Side-chain replacements in a minibinder against a Ralstonia protein

The target was a tetracyclin repressor-like C-terminal domain-containing protein from Ralstonia.

Target sequence: MGSIAEKLGPMPDATTRLKGIFDRYGTWFRTPEFAGCLFEHALAEFGDTWPEVTDVAVRYRDDLLAMMETLLKDVVPANTARRLAGVYVMRLAGVTADARAIGDPSAASQAWHAAETLLHQARAATEAV

Starting binder sequence: MDDDDDDDDDDDDDDFDFEMLVMFQKAFLALLRKYIRELEDLIDKGSDPDEVEEIEEIAEELLERVLEVLERFSEIMIRF

A model of the two together, with the target as the first chain:
């Protein structure tokens, strides 16, 4: 079975994989009855009452940060990757809230355009040093 | 290409994951509303020691279910 050669050649570059994350959010936002991020609901109901809920939410955020930082390290220095990962995760959280509140199906692609601009600026600044 | 096959155990469809995610969110919210009302009703009824112990047991079970649901949601969201 030629499944390996059929699946993919070399891995897509990191920028394409980063965009894929934002595209996945856009697909999620367009799913019927999309209701926003479950952690936002849980924190609103229980975040002041049960620290265990906050602990899981923090771990989830840390896992997203680690995933994003891993991808960004392929294209910028490690300190820059960590800072951009924080900005990227924050933007995804913000556009998820906006998608729930406003229903704009283009929110994720707009977030990607901003994220891509920041990446270009960070790469240009690294090369100027 | 390479041997970097996505040796995936299966060819799960990403669209299925998103539909499951939304269905899970709806069920979770319905469960939360139900348990919150039950807890509030029990608290309003009294301060009998036996009722307090029952309130604590219901609250602990609700917490366990909330954490389980949040971890399932997290696993879906981290996958790509």
């Amino acid at each position: 079975m030629g499944s390996i050669a059929e699946k993919l050649g070399p891995m897509p570059d990191a920028t394409t994989r980063l965009k894929g994350i934002f595209d996945r959010y856009g697909t999620w936002f367009r799913t019927p009855e999309f209701a926003g991020c479950l952690f936002e609901h849980a924190l609103a109901e229980f975040g002041d009452t049960w620290p265990e809920v906050t602990d899981v939410a923090v771990r989830y955020r840390d896992d997203l940060l680690a995933m994003m930082e891993t991808l960004l390290k392929d294209v910028v220095p490690a300190n820059t990757a960590r800072r951009l990962a924080g900005v990227y995760v924050m933007r995804l959280a913000g556009v998820t809230a906006d998608a729930r509140a406003i229903g704009d199906p283009s929110a994720a692609s707009q977030a990607w355009h901003a994220a891509e601009t920041l990446l270009h600026q960070a790469r240009a600044a690294t090369e100027a040093v | 290409m390479d041997d970097d096959d996505d040796d995936d155990d299966d060819d799960d469809d990403d669209d299925f994951d998103f539909e499951m995610l939304v269905m899970f969110q709806k069920a979770f919210l319905a469960l939360l509303r139900k348990y919150i009302r039950e807890l509030e009703d029990l608290i309003d009824k009294g301060s009998d020691p036996d009722e307090v112990e029952e309130i604590e047991e219901i609250a602990e079970e609700l917490l366990e279910r909330v954490l389980e649901v949040l971890e399932r949601f997290s696993e879906i969201m981290i996958r790509f």

All structures were generated by modelling, and the effects on binding were predicted from them rather than measured.

Variant 1. The binder received Q25W + L63V. In its first helix, Q25 had touched target L38 and hydrogen-bonded to the G36 backbone; in its second, L63 had touched target W50 and E52. Predicted affinity was essentially unchanged, and the starting design was retained. In a shifted pose, W25 covered target L38, H41 and A42, while V63 reached only W50, so gains and losses may have cancelled.

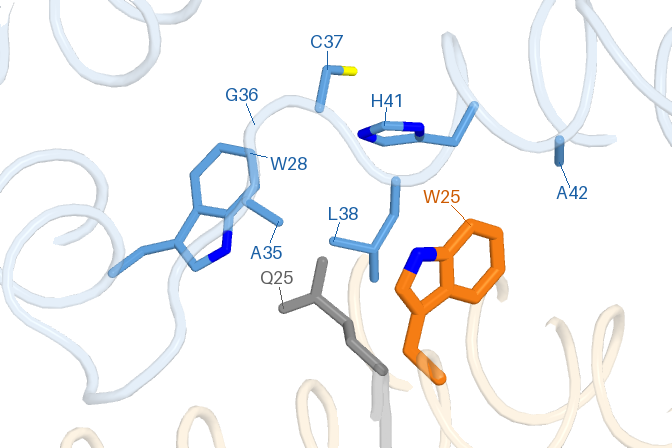
Q25W near target G36, L38, H41 and A42, with the old side chain gray, the new one orange and target residues blue. Throughout, dashed lines are the polar contacts of just the one model drawn; a bond that most other predictions lack is treated as absent in the text.

Variant 2. D2T + D4I altered the binder's acidic N-terminal loop, where neither aspartate had steady target contact. The variant ranked about the same and was not kept. The new residues also made no lasting contact, which probably explains the indifference.

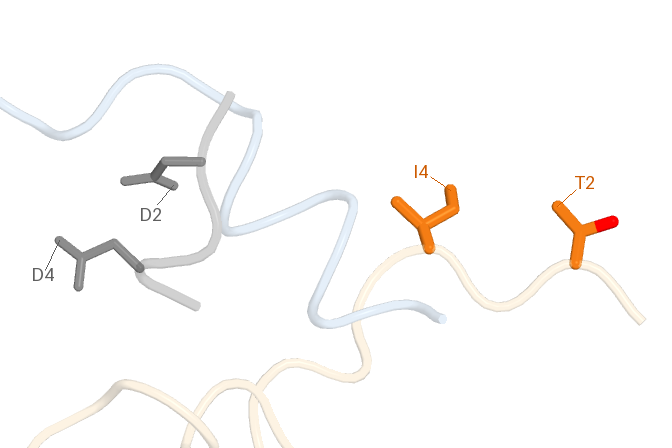
D2T + D4I, with the old binder laid onto the new pose and no target residue close enough to draw.

Variant 3. F18L + A59K changed binder F18, which lay against target R24, T27 and W28, and A59, which grazed target W50. The pair was predicted to weaken binding and was dropped. K59 reached W50, but L18 held only T27. Losing the broad aromatic face was a plausible cause, although the lysine may have contributed.

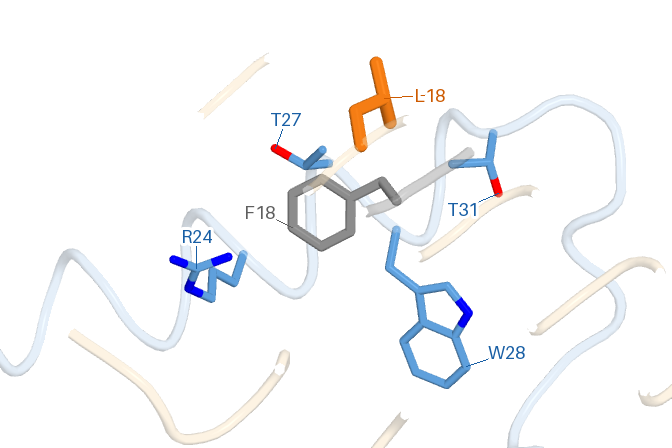
F18L beside target R24, T27, W28 and T31.

Variant 4. D15M replaced an aspartate in the binder's first helix that only brushed target T27. It was predicted to bind better and became the best design so far. M15 had no steady contact, but binder D17 gained a salt bridge to target R24 and F18 reached target T31. The benefit was perhaps indirect, since methionine favors a helix more than aspartate and reduces charge crowding in this acidic stretch.

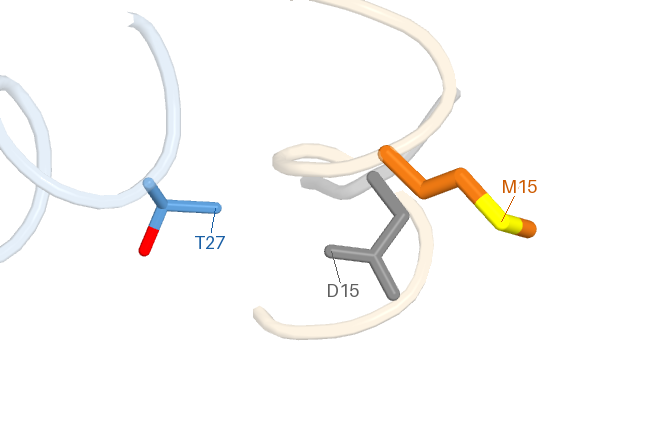
D15M near target T27.

Variant 5. L21K + L63I replaced binder leucines that rested on target W28 and on target W50 and E52, respectively. Predicted affinity fell sharply, and neither replacement was kept. The pose moved, leaving K21 without steady contact and I63 against target F46 and W50. A charge beside the hydrophobic W28 surface may have been costly, as may the branched isoleucine.

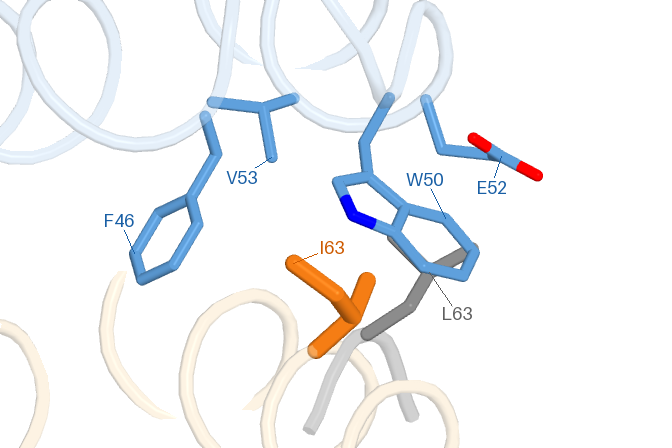
L63I among target F46, W50, E52 and V53.

Variant 6. S74G removed a small side chain in the binder's second helix that touched target F39 and Y60. The prediction scarcely moved, so serine stayed. Glycine only skimmed those rings, suggesting that the serine contacts contributed little.

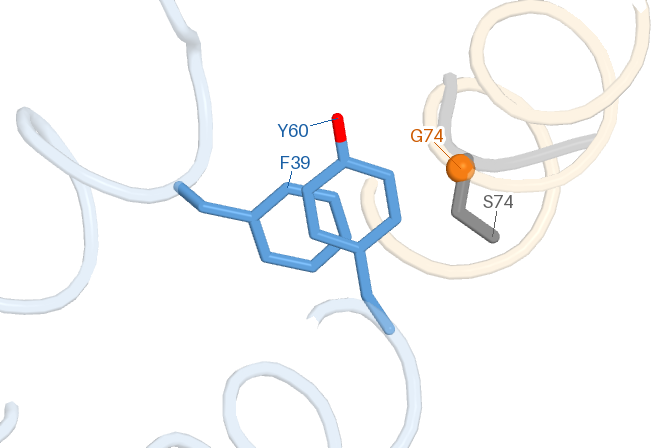
S74G next to target F39 and Y60.

Variant 7. L63F + L70F enlarged binder L63, against target W50 and E52, and L70, against target L38, F39 and A42. The variant came out behind in the prediction and was set aside. In an altered pose, F63 added target V53, while F70 traded L38 and A42 for V56. The rings may have been too bulky to sit as the leucines had.

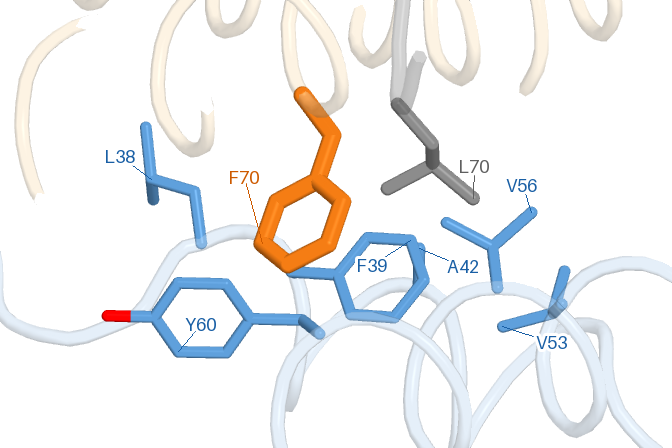
L70F amid target L38, F39, A42 and V56.

Variant 8. F73L replaced a binder ring contacting target W28, C37, L38 and F39. It ranked level with the best design so far and was not adopted. Leucine kept all but C37, so a smaller hydrophobe apparently sufficed. As the pose shifted, binder D14 and D17 lost their salt bridges to target R24, while M15 settled on target T27, R30 and T31. The same exchange had occurred in variant 7, making it an unlikely explanation for that decline.

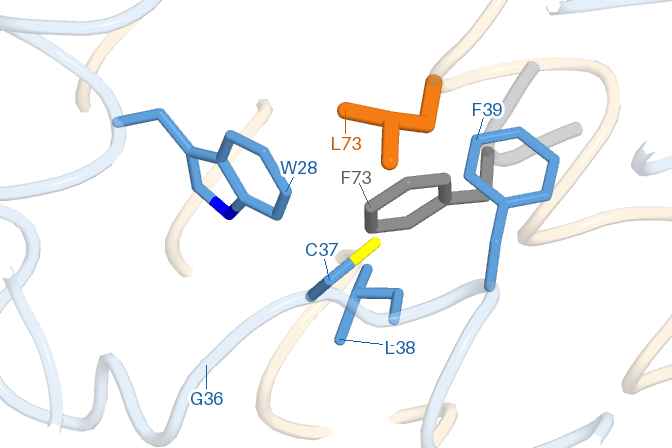
F73L beside target W28, C37, L38 and F39.

Variant 9. L62E + L67F changed binder L62, which touched target F46 and W50, and L67, which touched target E52 and V53. The variant was predicted to bind far worse and was discarded. No reliable pose emerged, so new contacts could not be assigned. A carboxylate against aromatic rings, crowding at position 67, or both could have been responsible.

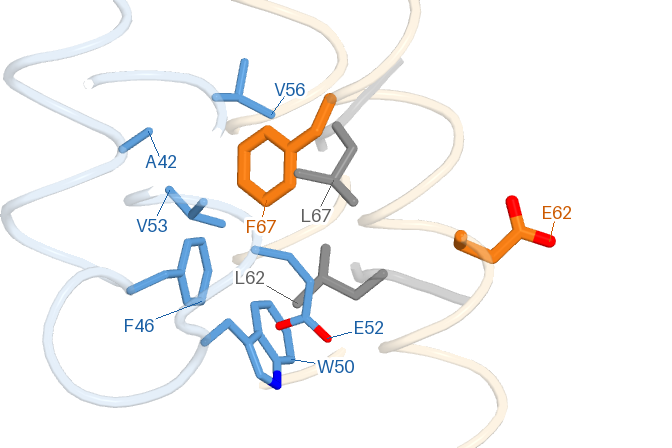
L62E + L67F laid onto the earlier design's pose, near target F46, W50, E52 and V53.

Variant 10. Q25F + I78L replaced binder Q25, by then resting on target A35, and I78, on target Y60 and L64. Predicted affinity rose, and both were carried forward with D15M. In a shifted pose, F25 lay across target L38, H41 and A42, and L78 extended its contacts to target D63 and M67. Broader nonpolar coverage probably helped, but neither replacement could be credited alone; W25 had covered the same patch in variant 1 without a net gain.

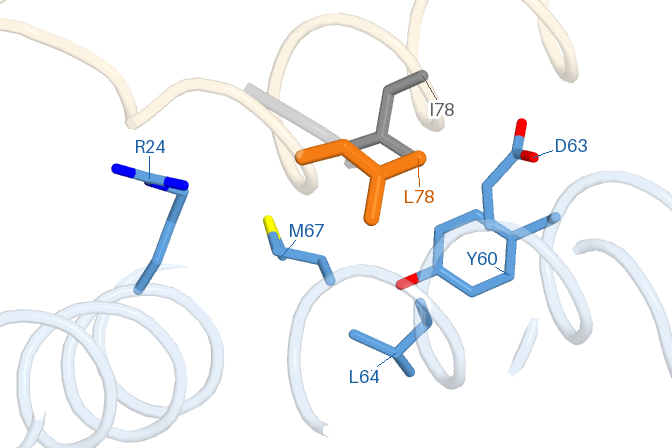
I78L against target Y60, D63, L64 and M67.

Variant 11. E19V replaced a glutamate in the binder's first helix that touched P32 in a target loop. No appreciable change in binding was predicted, and glutamate remained. Valine touched target T31 as well as P32, but this peripheral packing seemed to add little.

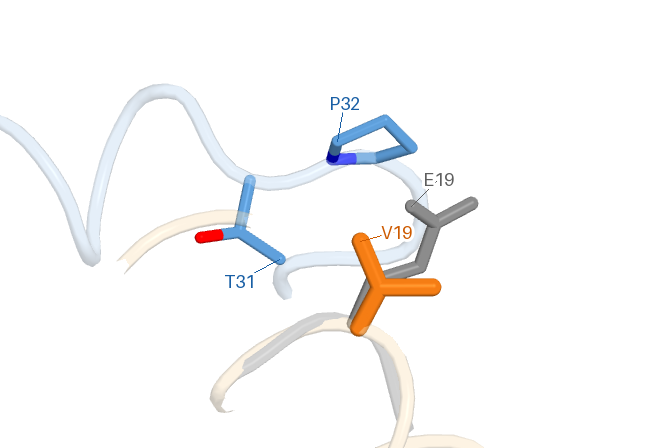
E19V near target T31 and P32.

Variant 12. M23R placed arginine in the binder's first helix, where methionine had no steady target contact. The variant came out about even and was not retained. R23 formed a salt bridge with target E33, but exposed ion pairs often yield little because water already solvates the charges well.

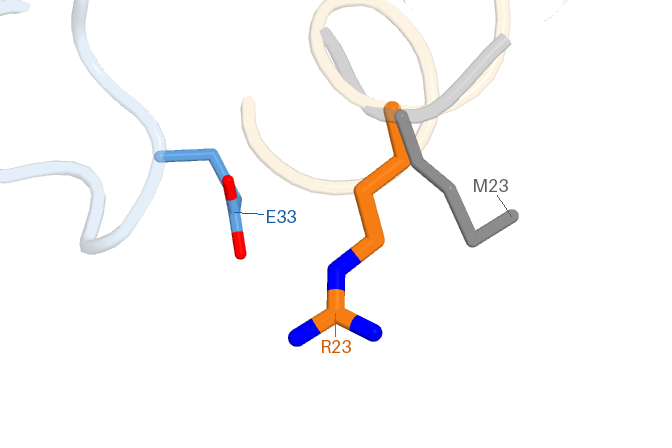
M23R beside target E33.

Variant 13. L32A + L63R replaced binder L32, on target F46 and W50, and L63, on W50. The pair ranked far worse and was abandoned. The pose changed, with A32 hardly reaching F46 and R63 lying against W50. Removing hydrophobic bulk while adding charge probably spoiled the cover over this aromatic patch, though the effects were not separated.

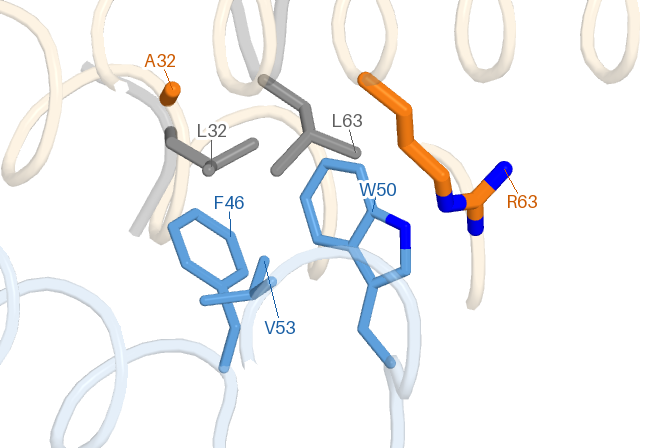
L32A + L63R around target F46, W50 and V53.

Variant 14. V22A + F73Y changed binder V22, against target E33, and F73, then against target W28, L38, F39 and Y60. Binding was predicted to weaken, so neither was kept. A22 only grazed target A35 and L38. Y73 hydrogen-bonded to the L38 backbone but lost Y60, and binder F18 left target R24 and T27. Lost valine packing or the cost of burying a hydroxyl may have outweighed the new bond.

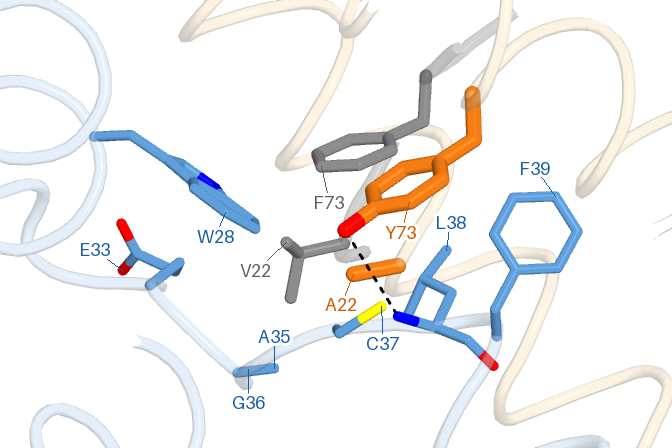
V22A + F73Y near target W28, E33, A35, L38 and F39.

Variant 15. D4V + L32W combined a replacement at binder D4, which lacked steady contact, with one at L32, on target F46 and W50. Predicted affinity held steady, and the best design so far stood. V4 remained unengaged, while W32 kept those aromatic contacts and added target E45. Binder I36 lost W50, suggesting that the larger ring redistributed packing more than it improved it.

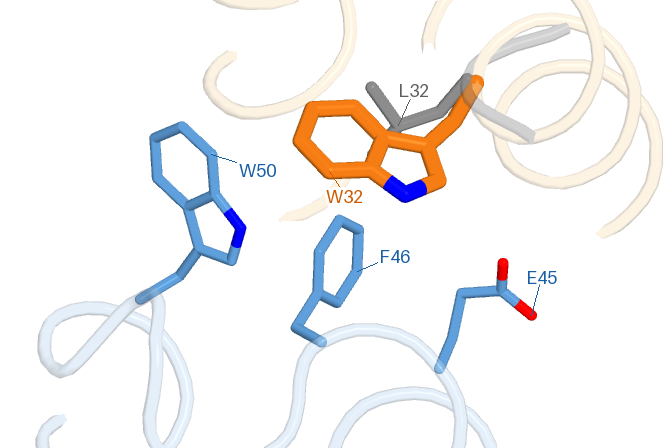
L32W against target E45, F46 and W50.

Variant 16. V22I + L67H replaced binder V22, on target E33, and L67, on target E52 and V53. The variant was predicted to bind worse and was not pursued. I22 added target T31, whereas H67 exchanged V53 for V56 and binder E71 lost V56. A polar ring may have suited these valines less well than leucine, although an effect of I22 was not excluded.

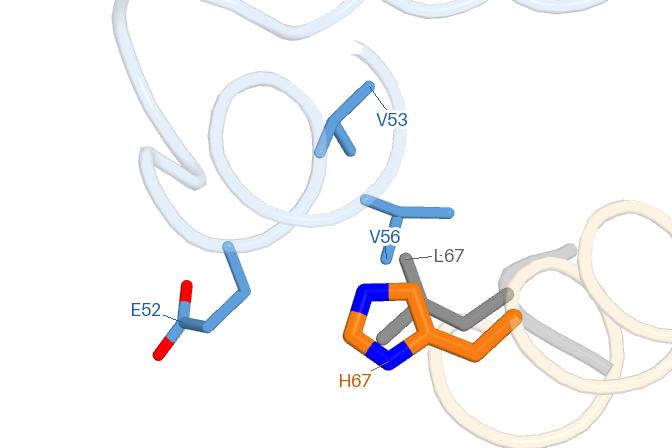
L67H near target E52, V53 and V56.

Variant 17. M23R + L29Q changed binder M23, which had no steady contact, and L29, which rested on target F46. The pair came out ahead in the prediction, and both were kept. R23 again formed a salt bridge with target E33, while Q29 retained F46 and hydrogen-bonded to target E45. Because M23R alone had been neutral in the same background, the gain probably came from glutamine, alone or together with arginine. Its amide could pair with the carboxylate while its methylenes stayed against the ring.

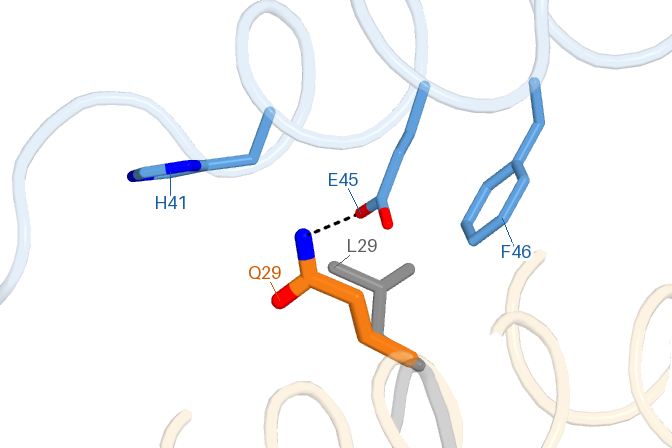
L29Q beside target H41, E45 and F46.

The best design overall carried D15M + M23R + Q25F + L29Q + I78L. It had a confidently modelled interface and was predicted to bind far better than the starting design.

Final binder sequence: MDDDDDDDDDDDDDMFDFEMLVRFFKAFQALLRKYIRELEDLIDKGSDPDEVEEIEEIAEELLERVLEVLERFSEIMLRF

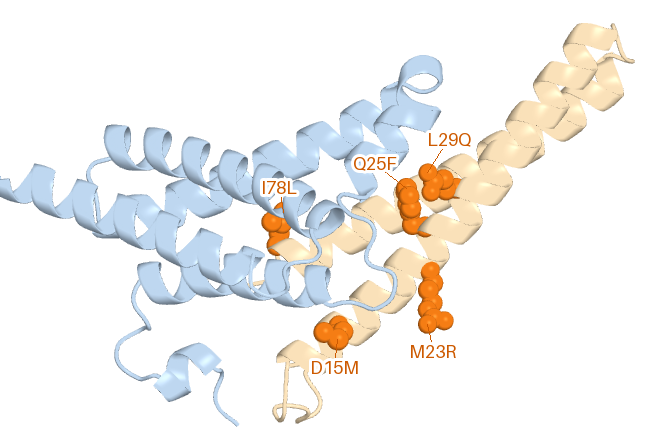
The whole final complex, with the target pale blue, the binder pale orange and side chains that differ from the start as orange spheres.

The predictions favor a binder whose two helices present a broad hydrophobic face. On the first helix, they favor aromatic F18 over target R24, T27 and W28, and F25 over target L38, H41 and A42, with a sizeable hydrophobe at 32 against target F46 and W50. On the second, they favor leucines at binder positions 63, 67 and 70, along the target surface from W50 and V53 to L38 and F39. Binder position 73 accepted phenylalanine or leucine against target W28 and F39, while M77 and L78 covered the region around target Y60. At the edges, the predictions favor methionine over aspartate at binder position 15, and glutamine at 29, alongside R23, to engage target E45.

Changes to avoid, with the caution that each was tested only in a pair, were charges at binder positions 21, 62 and 63, smaller side chains at 18, 22 and 32, and rings at 63, 67 and 70. Changes in the binder's N-terminal loop, extra packing at 19 and an added salt bridge to target E33 offered no predicted benefit on their own.